Editing an antibody Fv against a Neisseria OST-HTH/LOTUS domain-containing protein

Target sequence: MDSGSNHAAGTAPNSGIRKKTANELKCDTALMNLLREAIANCRDEDGWAPLSHVGKVINNQSSFDSRNYGYEKLGDLFRAIDIFETKLSENKSQLYVKNKRTK

Starting Fv, with the heavy and light chains each numbered sequentially: VH: QVQLQESGPELVKPGASVKISCKASGYTFTDYKMSWVKQSNGKSLEWIGIIFPRILFINYNQKFKGKATLTVDQASSTAYMQLNSLTSEDSAVYYCVRVKSPPSYFEYWGQGTTLTVSS VL: DIVLTQSPSSIYASLGERVTLTCKASQDIDKYLNWFQQKPGKSPKTLIYRADRLEDGVPSRFSGGGSGQDYSLTISSLEFEDIGIYYCLQSQDLSVTFGGGTRLEIK

A model of the two together, with the target as the first chain:
Amino acid sequence: MDSGSNHAAGTAPNSGIRKKTANELKCDTALMNLLREAIANCRDEDGWAPLSHVGKVINNQSSFDSRNYGYEKLGDLFRAIDIFETKLSENKSQLYVKNKRTK
Amino acid sequence: QVQLQESGPELVKPGASVKISCKASGYTFTDYKMSWVKQSNGKSLEWIGIIFPRILFINYNQKFKGKATLTVDQASSTAYMQLNSLTSEDSAVYYCVRVKSPPSYFEYWGQGTTLTVSS
Amino acid sequence: DIVLTQSPSSIYASLGERVTLTCKASQDIDKYLNWFQQKPGKSPKTLIYRADRLEDGVPSRFSGGGSGQDYSLTISSLEFEDIGIYYCLQSQDLSVTFGGGTRLEIK
């Protein structure tokens, strides 16, 4: 078990919730299945899914909250896991996510 | 040759319920989403909701929560919409629509099911 | 809800004319816009997806364009079979809204 000593440096508010490391997140099988299945149901032909769609599916399927893993936003959680890739839309108003390891 | 075959016309009395079916063929049913659309008197189109057959995620237009219930039977590749507590305002043509992957697009439309609610 | 406003509400045009229809969204929809056609007594037929991509089997005289809040459908040379009502729809947030439609008729 990784101790999760990777605290974000800086000015995090008085949250008390430790930011889980990438390895801790990847070992959480239920979380990883939730994230991958949500992407699979929202992705286009090139594998990219709008984060807003992914979030809507996740919230419908579970009582998920990225802050319970130490990440303020769902996008920050995805960025923390090297299995996933993120990019901004052309107008930079939306984040997209992709599962890098999709067959 | 994607096909969406809807059930036939319905004539029902106020207060009743009806269940409209949409049989899909020509593709892998669980790989696509299904939306339902109401068109009343050729005037306005209203989106009712969408269902993802694989995970049974459902997102309803708020106006139709409690009015419509979306379900699927994966084994028969069929989507269903039940409409409850029918009134004359529910008289319309109802379409099922296969939705292309995100961004979500309405790709193939069923032939429509005419529902008439009369006393 | 995202409101789509189509204009004009009706077009009367001659065969061979270039016809342009517009659809304005109440907010930026990042090209999550479809155009579809409905002929009298028939089910809708999708023409354009992702604002500017032509659906398979749709004649090349149809084209789509625009971005942000402002979108258009153009018929480069009007044919008799193009009579019908044209609708836009948006699907940005897994929630769908439709425009009010533009009726296209031949003079």
């Amino acid at each position: 078990m990784d101790s999760g000593s990777n605290h974000a440096a800086g000015t995090a508010p008085n949250s008390g919730i430790r930011k889980k490391t990438a390895n801790e997140l990847k070992c959480d099988t239920a979380l990883m299945n939730l994230l991958r299945e949500a992407i699979a149901n929202c992705r286009d032909e090139d594998g990219w899914a709008p984060l807003s769609h992914v979030g809507k599916v996740i919230n419908n399927q579970s009582s998920f909250d990225s802050r319970n893993y130490g990440y303020e936003k769902l996008g920050d959680l995805f960025r923390a896991i090297d299995i996933f890739e993120t990019k901004l839309s052309e107008n930079k108003s939306q984040l997209y996510v992709k599962n890098k390891r999709t067959k | 040759q994607v096909q969406l075959q809807e059930s036939g016309p319905e004539l029902v009395k106020p207060g009743a319920s009806v269940k409209i079916s949409c049989k899909a063929s020509g593709y892998t049913f669980t790989d696509y989403k299904m939306s339902w659309v109401k068109q009343s008197n050729g005037k306005s189109l209203e989106w009712i909701g969408i269902i993802f057959p694989r995970i049974l995620f459902i997102n309803y237009n708020q106006k139709f929560k409690g009015k419509a219930t979306l379900t699927v039977d994966q084994a028969s590749s069929t989507a269903y919409m039940q409409l409850n507590s029918l009134t004359s305002e529910d008289s319309a043509v109802y379409y099922c629509v296969r939705v292309k992957s995100p961004p979500s697009y309405f790709e193939y439309w069923g032939q429509g099911t005419t529902l008439t609610v009369s006393s | 809800d995202i409101v789509l406003t189509q204009s004009p509400s009706s077009i009367y045009a001659s065969l061979g004319e270039r016809v342009t229809l517009t659809c304005k969204a109440s907010q930026d929809i990042d090209k999550y816009l479809n155009w579809f056609q409905q002929k009298p007594g028939k089910s809708p037929k999708t023409l354009i997806y992702r604002a500017d991509r032509l659906e398979d089997g749709v004649p090349s005289r149809f084209s789509g364009g625009g971005s942000g809040q402002d979108y258009s459908l153009t018929i480069s040379s009007l044919e008799f079979e193009d009579i019908g009502i044209y609708y836009c729809l948006q699907s940005q947030d897994l929630s769908v809204t439709f425009g009010g439609g533009t009726r296209l008729e031949i003079k």

All structures and binding effects described here are computed, not measured.

1. Q: Heavy S101, in CDR-H3, only grazes target R43 and D44. What does heavy S101I do? A: Predicted binding is essentially unchanged. The isoleucine brushes the same two residues just as lightly, so its extra hydrocarbon seems to find little to rest against on this charged loop. The starting Fv remains the best design so far.

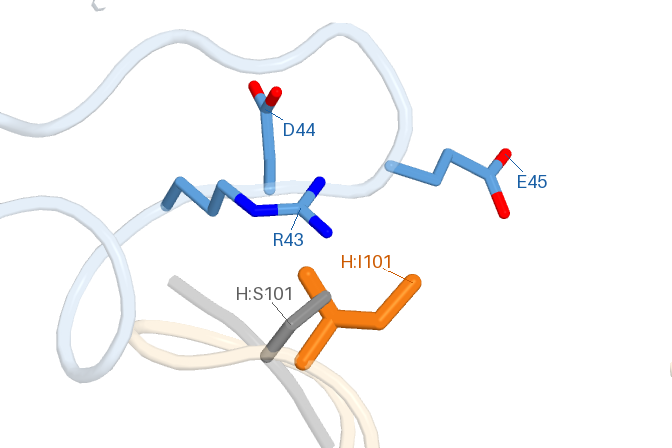
Heavy S101I beside target R43, D44 and E45, with the old side chain gray, the new one orange and the target's residues blue. Dashes in these pictures mark polar contacts in a single prediction; only those that persist from model to model count as bonds in the text.

2. Q: Light D30 hydrogen-bonds to target Y96, and light L94 packs against target H53 and K56. How do light D30Y and L94I fare together? A: Predicted binding is much weaker, and both edits are dropped. The complex has no reliable pose. A bulky tyrosine may be unable to reproduce the aspartate's hydrogen bond, and isoleucine, which branches closer to the backbone than leucine, may fit the target helix poorly. Either could be responsible.

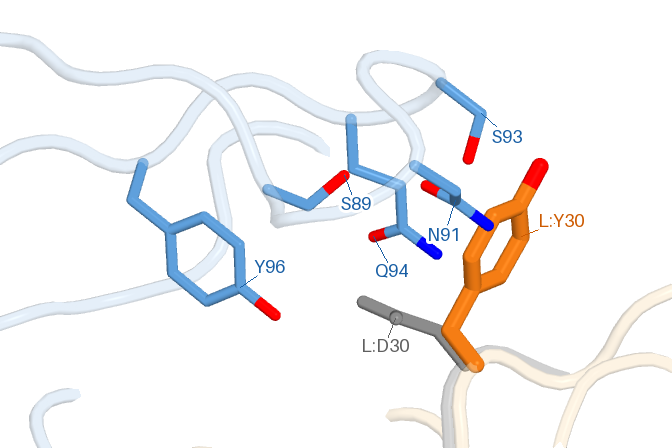
Light D30Y, overlaid on the earlier design's pose, near target N91, Q94 and Y96.

3. Q: Heavy P102 rests against target R43, while light Y32 lightly touches target P50, Q94 and Y96. What follows from heavy P102R with light Y32F? A: Predicted affinity falls sharply, with no dependable placement on the target, and neither edit is kept. Replacing proline may loosen CDR-H3 while setting a positive charge beside target R43. Phenylalanine also lacks the tyrosine's hydroxyl, and the two effects cannot be separated.

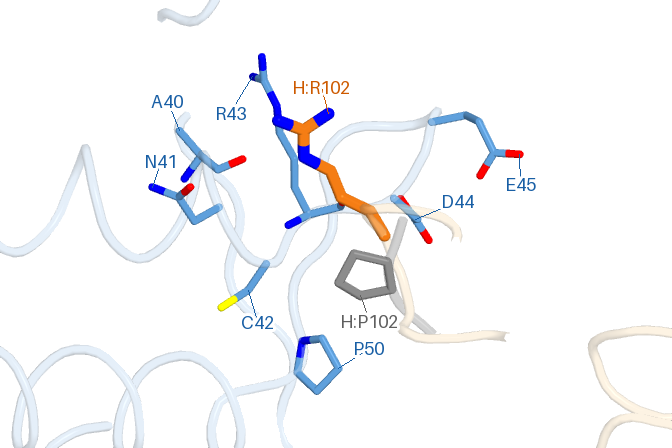
Heavy P102R, overlaid on the earlier design's pose, near target C42, R43, D44 and P50.

4. Q: Heavy I55 packs against target E37 and N41, and light Y32 skims target P50, Q94 and Y96. What happens with heavy I55D and light Y32R? A: The candidate underperforms badly in silico and is set aside. Its binding geometry is uncertain. Aspartate might be repelled by target E37, and arginine might be a poor substitute for an aromatic ring near target P50 and Y96.

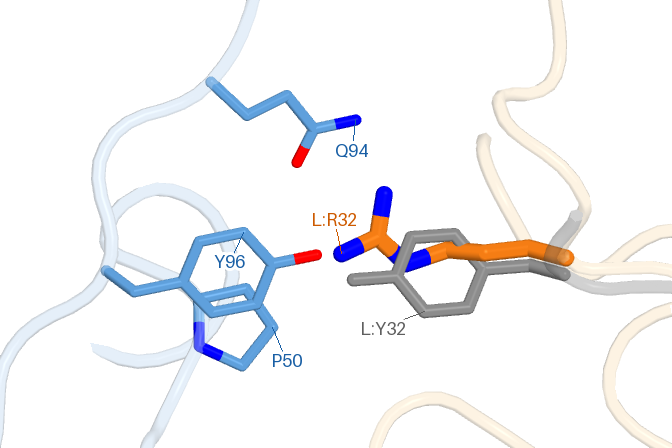
Light Y32R, overlaid on the earlier design's pose, near target P50, Q94 and Y96.

5. Q: Heavy K100 just reaches target E45, and light D28 hydrogen-bonds to target N91. What is the effect of heavy K100R plus light D28N? A: The modelled interaction stays about as strong, so the edits are not adopted. The arginine forms a salt bridge with target E45, while the asparagine keeps only a faint contact with target N91. A gain and a loss may cancel, or neither may matter much.

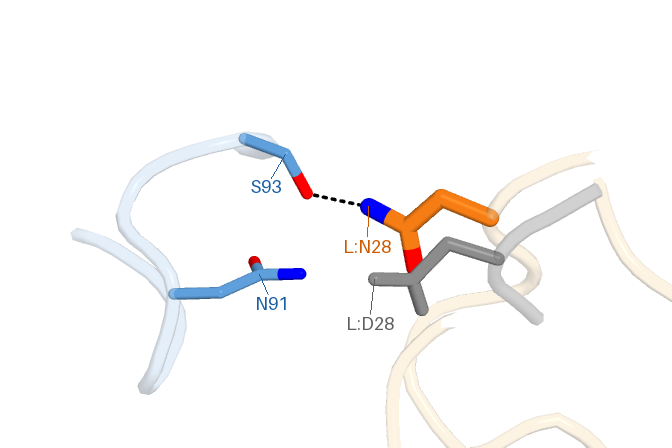
Light D28N beside target N91 and S93.

6. Q: Light L94, in CDR-L3, lies against target H53 and K56. What does light L94G do alone? A: Predicted binding is greatly reduced, no convincing pose emerges, and the leucine stays. Glycine removes the side chain and makes the backbone more flexible. The leucine probably matters because it covers the target's histidine ring and the hydrocarbon stretch of its lysine, though it may also steady the loop.

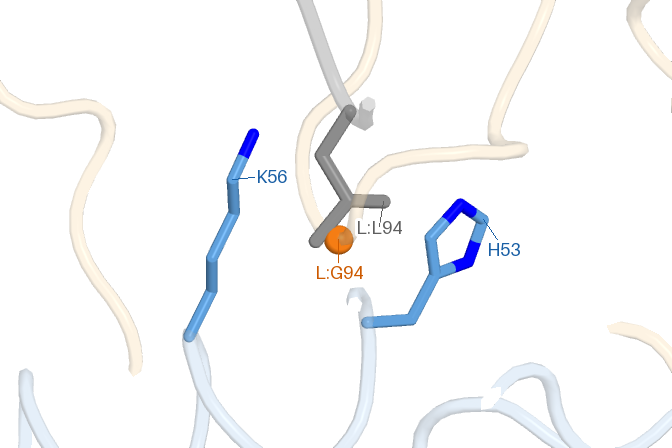
Light L94G beside target H53 and K56.

7. Q: In CDR-H2, heavy F52 packs against target N41 and V57, and heavy F57 against target K56, V57 and N60. How does a candidate with heavy F52D and F57Y compare? A: Its modelled interaction is far weaker, with no well-defined complex, and it is discarded. Aspartate replaces a ring with a charge beside the nonpolar target V57, which is plausibly costly. The tyrosine keeps its ring, but this pair alone cannot apportion the loss.

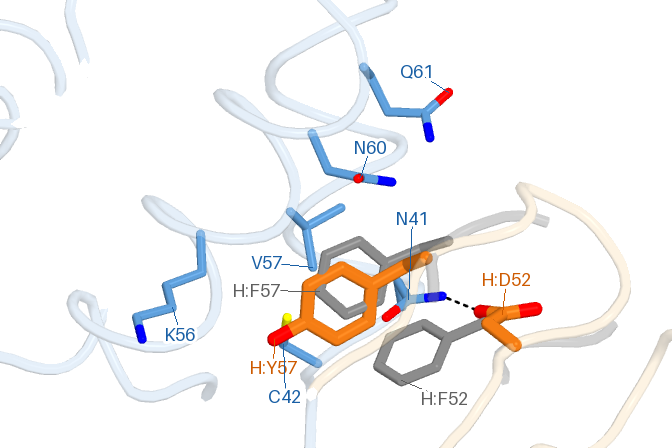
Heavy F52D and F57Y near target N41, K56, V57 and N60.

8. Q: Light S91 grazes target H53, and light D93 has a backbone hydrogen bond with target K56. What comes of light S91R and D93K? A: Predicted affinity drops steeply, and neither edit goes forward. The Fv has no trustworthy position on the target. A backbone bond need not depend on the side chain, so likelier explanations are crowding by the arginine or repulsion between the new positive charges and target K56.

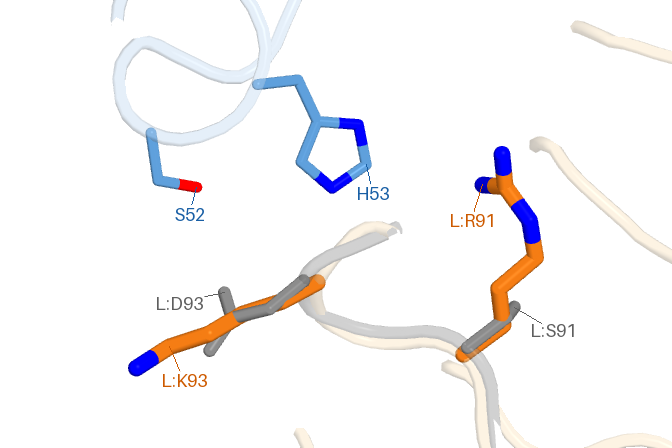
Light S91R and D93K, overlaid on the earlier design's pose, near target S52 and H53.

9. Q: Heavy F52 sits against target N41 and V57, while heavy P103 has no consistent target contact. What do heavy F52Y and P103F bring? A: Predicted binding is stronger, and this becomes the best design so far. Heavy Y52 packs against target N41 and H53 and hydrogen-bonds to the histidine. Heavy F103 packs against target P50 and H53. Surrounding the histidine with rings and a polar partner apparently outweighs losing the heavy P102 contact with target R43 and the light D93 bond to target K56. Neither edit can be credited alone.

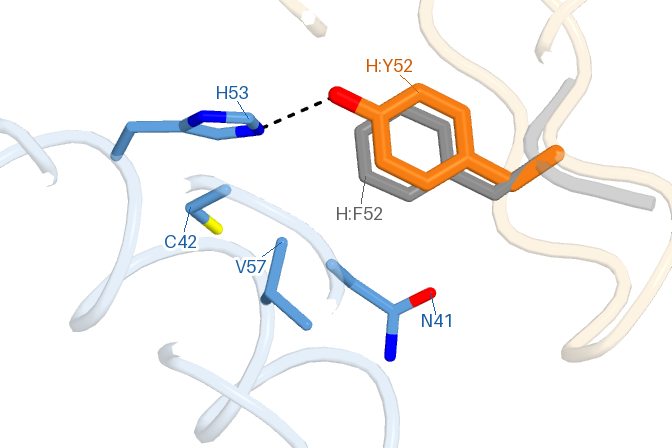
Heavy F52Y beside target N41, C42, H53 and V57.

10. Q: With heavy Y52 and F103 in place, heavy F57 packs against target V57 and N60. What does heavy F57A do? A: Predicted binding is far weaker, and the phenylalanine is retained. No reliable pose is found for the alanine version. A methyl group covers much less of the target helix than a ring does, so lost packing is the likely cause.

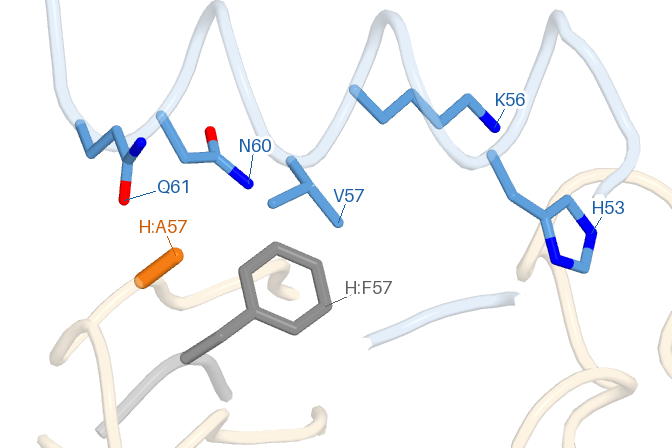
Heavy F57A near target K56, V57 and N60.

11. Q: Heavy P102 now lies against target H53. How does heavy P102L fare? A: The modelled interaction gets much weaker, and the edit is dropped. Leucine only brushes target C42. Heavy Y52 loses its packing and hydrogen bond with target H53, and heavy F103 leaves target P50, although light Q92 gains a backbone hydrogen bond with target H53. Proline probably holds CDR-H3 in a shape that positions the nearby rings, which would also fit the result with heavy P102R.

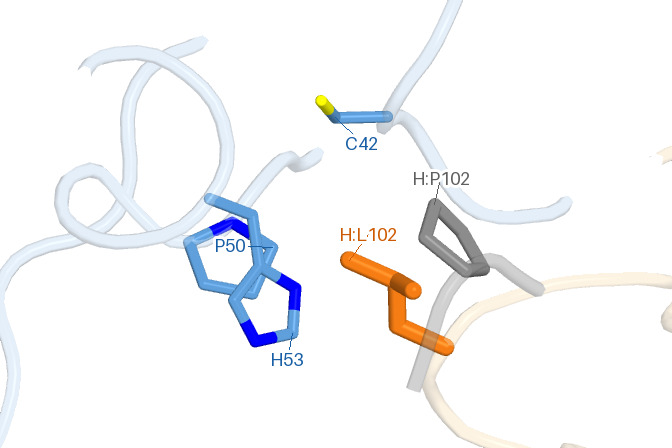
Heavy P102L, with the earlier binder overlaid on the new pose, near target C42, P50 and H53.

12. Q: Heavy I55 packs against target N41 and Q61, and light Y32 against target Y96. What happens with heavy I55R and light Y32V? A: Predicted affinity falls a long way, the pose is unresolved, and both edits are left behind. Arginine may be too long and polar for the isoleucine's place, and valine too short to reach target Y96. Every candidate changing either position has underperformed in silico, but always with a second edit present.

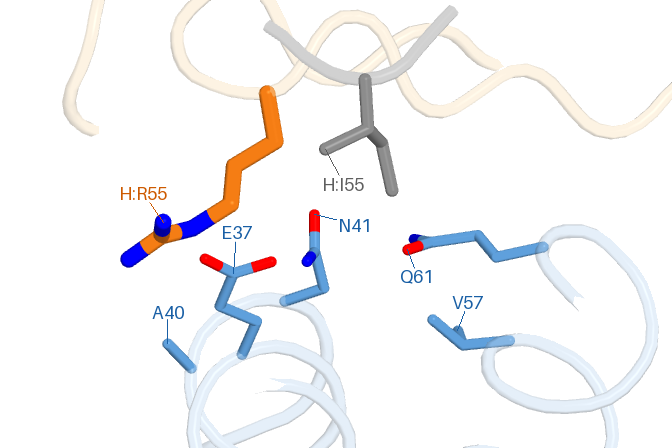
Heavy I55R near target E37, N41, V57 and Q61.

13. Q: Light D28, in CDR-L1, both packs against and hydrogen-bonds to target N91. What is the effect of light D28L? A: Predicted binding is improved, and the edit joins the best design so far. Leucine packs against target E90 and N91. Neighboring light D30 gains packing with target S89 and Y96 and a hydrogen bond to the backbone of target E90, while light R53 loses a salt bridge with target E45. Removing a negative charge near target E90 may help, but the neutral asparagine brought no net gain in its paired candidate, so nonpolar packing probably contributes.

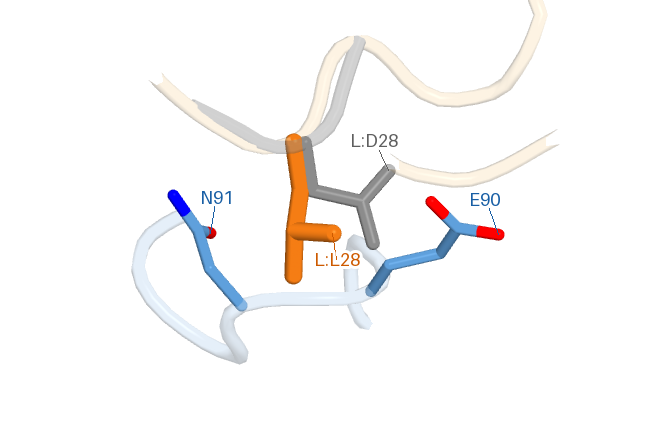
Light D28L, with the earlier binder overlaid on the new pose, beside target E90 and N91.

14. Q: Heavy F57 now spans target H53, K56, V57 and N60, and light R50 forms a salt bridge with target D44. What do heavy F57A and light R50H do together? A: This candidate heavily underperforms in silico and is not kept. Alanine packs only against target N60, and histidine makes no lasting contact. Heavy Y52, F103 and S104 also lose interactions with target H53, C42 and E45, respectively. New contacts, including a salt bridge from heavy K100 to target E45, evidently do not compensate. Heavy F57A already caused a large predicted loss alone, so the cost of light R50H is unknown.

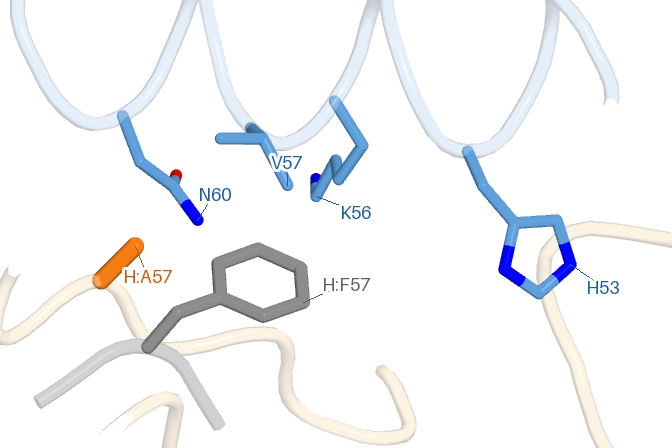
Heavy F57A near target H53, K56, V57 and N60.

15. Q: Heavy P53, in CDR-H2, makes no regular contact with the target. What does heavy P53I change? A: Predicted affinity holds about level, and the edit is not taken up. Isoleucine also stays clear of the target. Unlike heavy P102, this proline seems unnecessary for positioning the residues that do make contact.

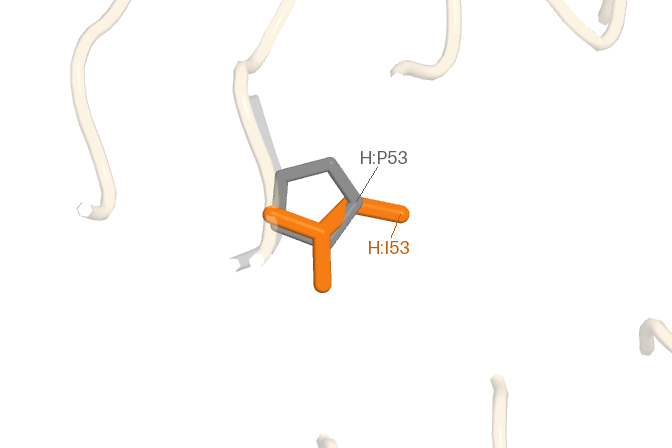
Heavy P53I, with no target residue close enough to be drawn.

16. Q: Heavy F57 packs against target H53, K56, V57 and N60. What does heavy F57Y do on its own? A: Predicted binding is about the same, so phenylalanine stays. Tyrosine keeps the packing with target H53, K56 and N60, though not V57. Beside the alanine results, this suggests that the ring matters and a hydroxyl adds little. It also points to heavy F52D as the likelier problem in candidate 7, although the surrounding design has since changed.

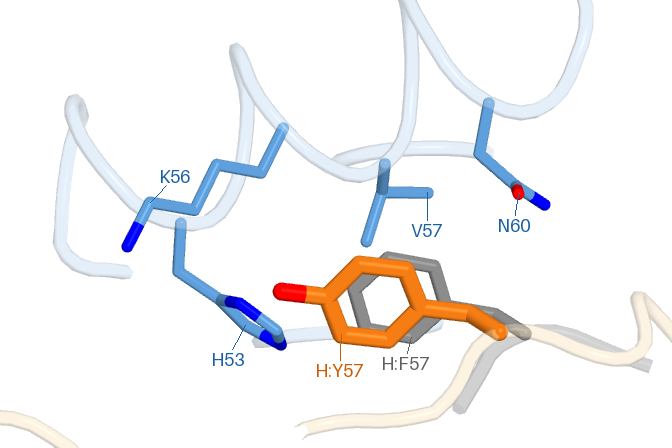
Heavy F57Y beside target H53, K56, V57 and N60.

17. Q: Light Q92 hydrogen-bonds to target Y96. How does light Q92Y compare? A: The modelled interaction neither clearly gains nor loses strength, and glutamine is kept. Tyrosine instead packs against and hydrogen-bonds to target Q94, while heavy F103 loses its contact with target C42. This looks like an exchange of contacts of similar worth.

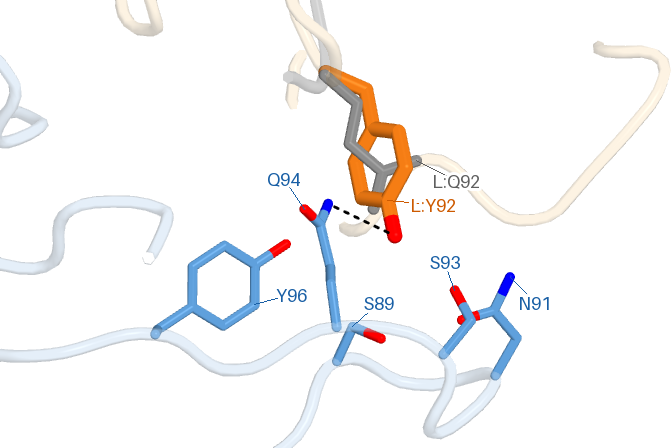
Light Q92Y near target N91, Q94 and Y96.

The best design overall is candidate 13, which carries heavy F52Y, heavy P103F and light D28L. Its predicted binding is far stronger than that of the starting Fv, and its modelled interface is of moderate confidence.

Final sequence: VH: QVQLQESGPELVKPGASVKISCKASGYTFTDYKMSWVKQSNGKSLEWIGIIYPRILFINYNQKFKGKATLTVDQASSTAYMQLNSLTSEDSAVYYCVRVKSPFSYFEYWGQGTTLTVSS VL: DIVLTQSPSSIYASLGERVTLTCKASQLIDKYLNWFQQKPGKSPKTLIYRADRLEDGVPSRFSGGGSGQDYSLTISSLEFEDIGIYYCLQSQDLSVTFGGGTRLEIK

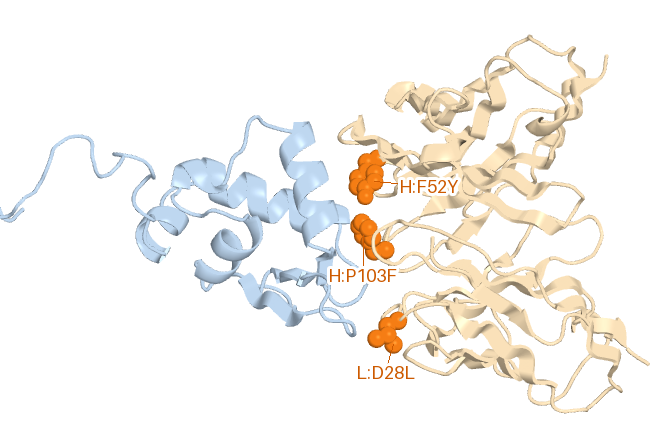
The whole final complex, with the target pale blue, the binder pale orange and the side chains that differ from the start as orange spheres.

The predictions favor a binder that surrounds target H53 and covers its helix. That means a ring able to hydrogen-bond at heavy 52, a phenylalanine at heavy 103 that also reaches target C42 and P50, either phenylalanine or tyrosine at heavy 57, and leucine at light 94. Proline is preferred at heavy 102, probably for loop shape.

At target E90 and N91, they favor leucine at light 28, next to light D30, which hydrogen-bonds to the target's E90 backbone and Y96. The target's acidic loop is met by positive and polar groups: light R50 and R53 form salt bridges with target D44 and D46, while light Y32 and heavy S104 hydrogen-bond to target D44 and E45. These contacts appear in the final model, but no single edit establishes their worth.

The clearest things to avoid are alanine at heavy 57, glycine at light 94 and leucine at heavy 102. Paired edits also argue, less firmly, against charges at heavy 52 or 55, positive charges at light 91 and 93, and replacing light Y32. Heavy 53, heavy 101 and light 92 accept the larger side chains tried there, but with no predicted gain.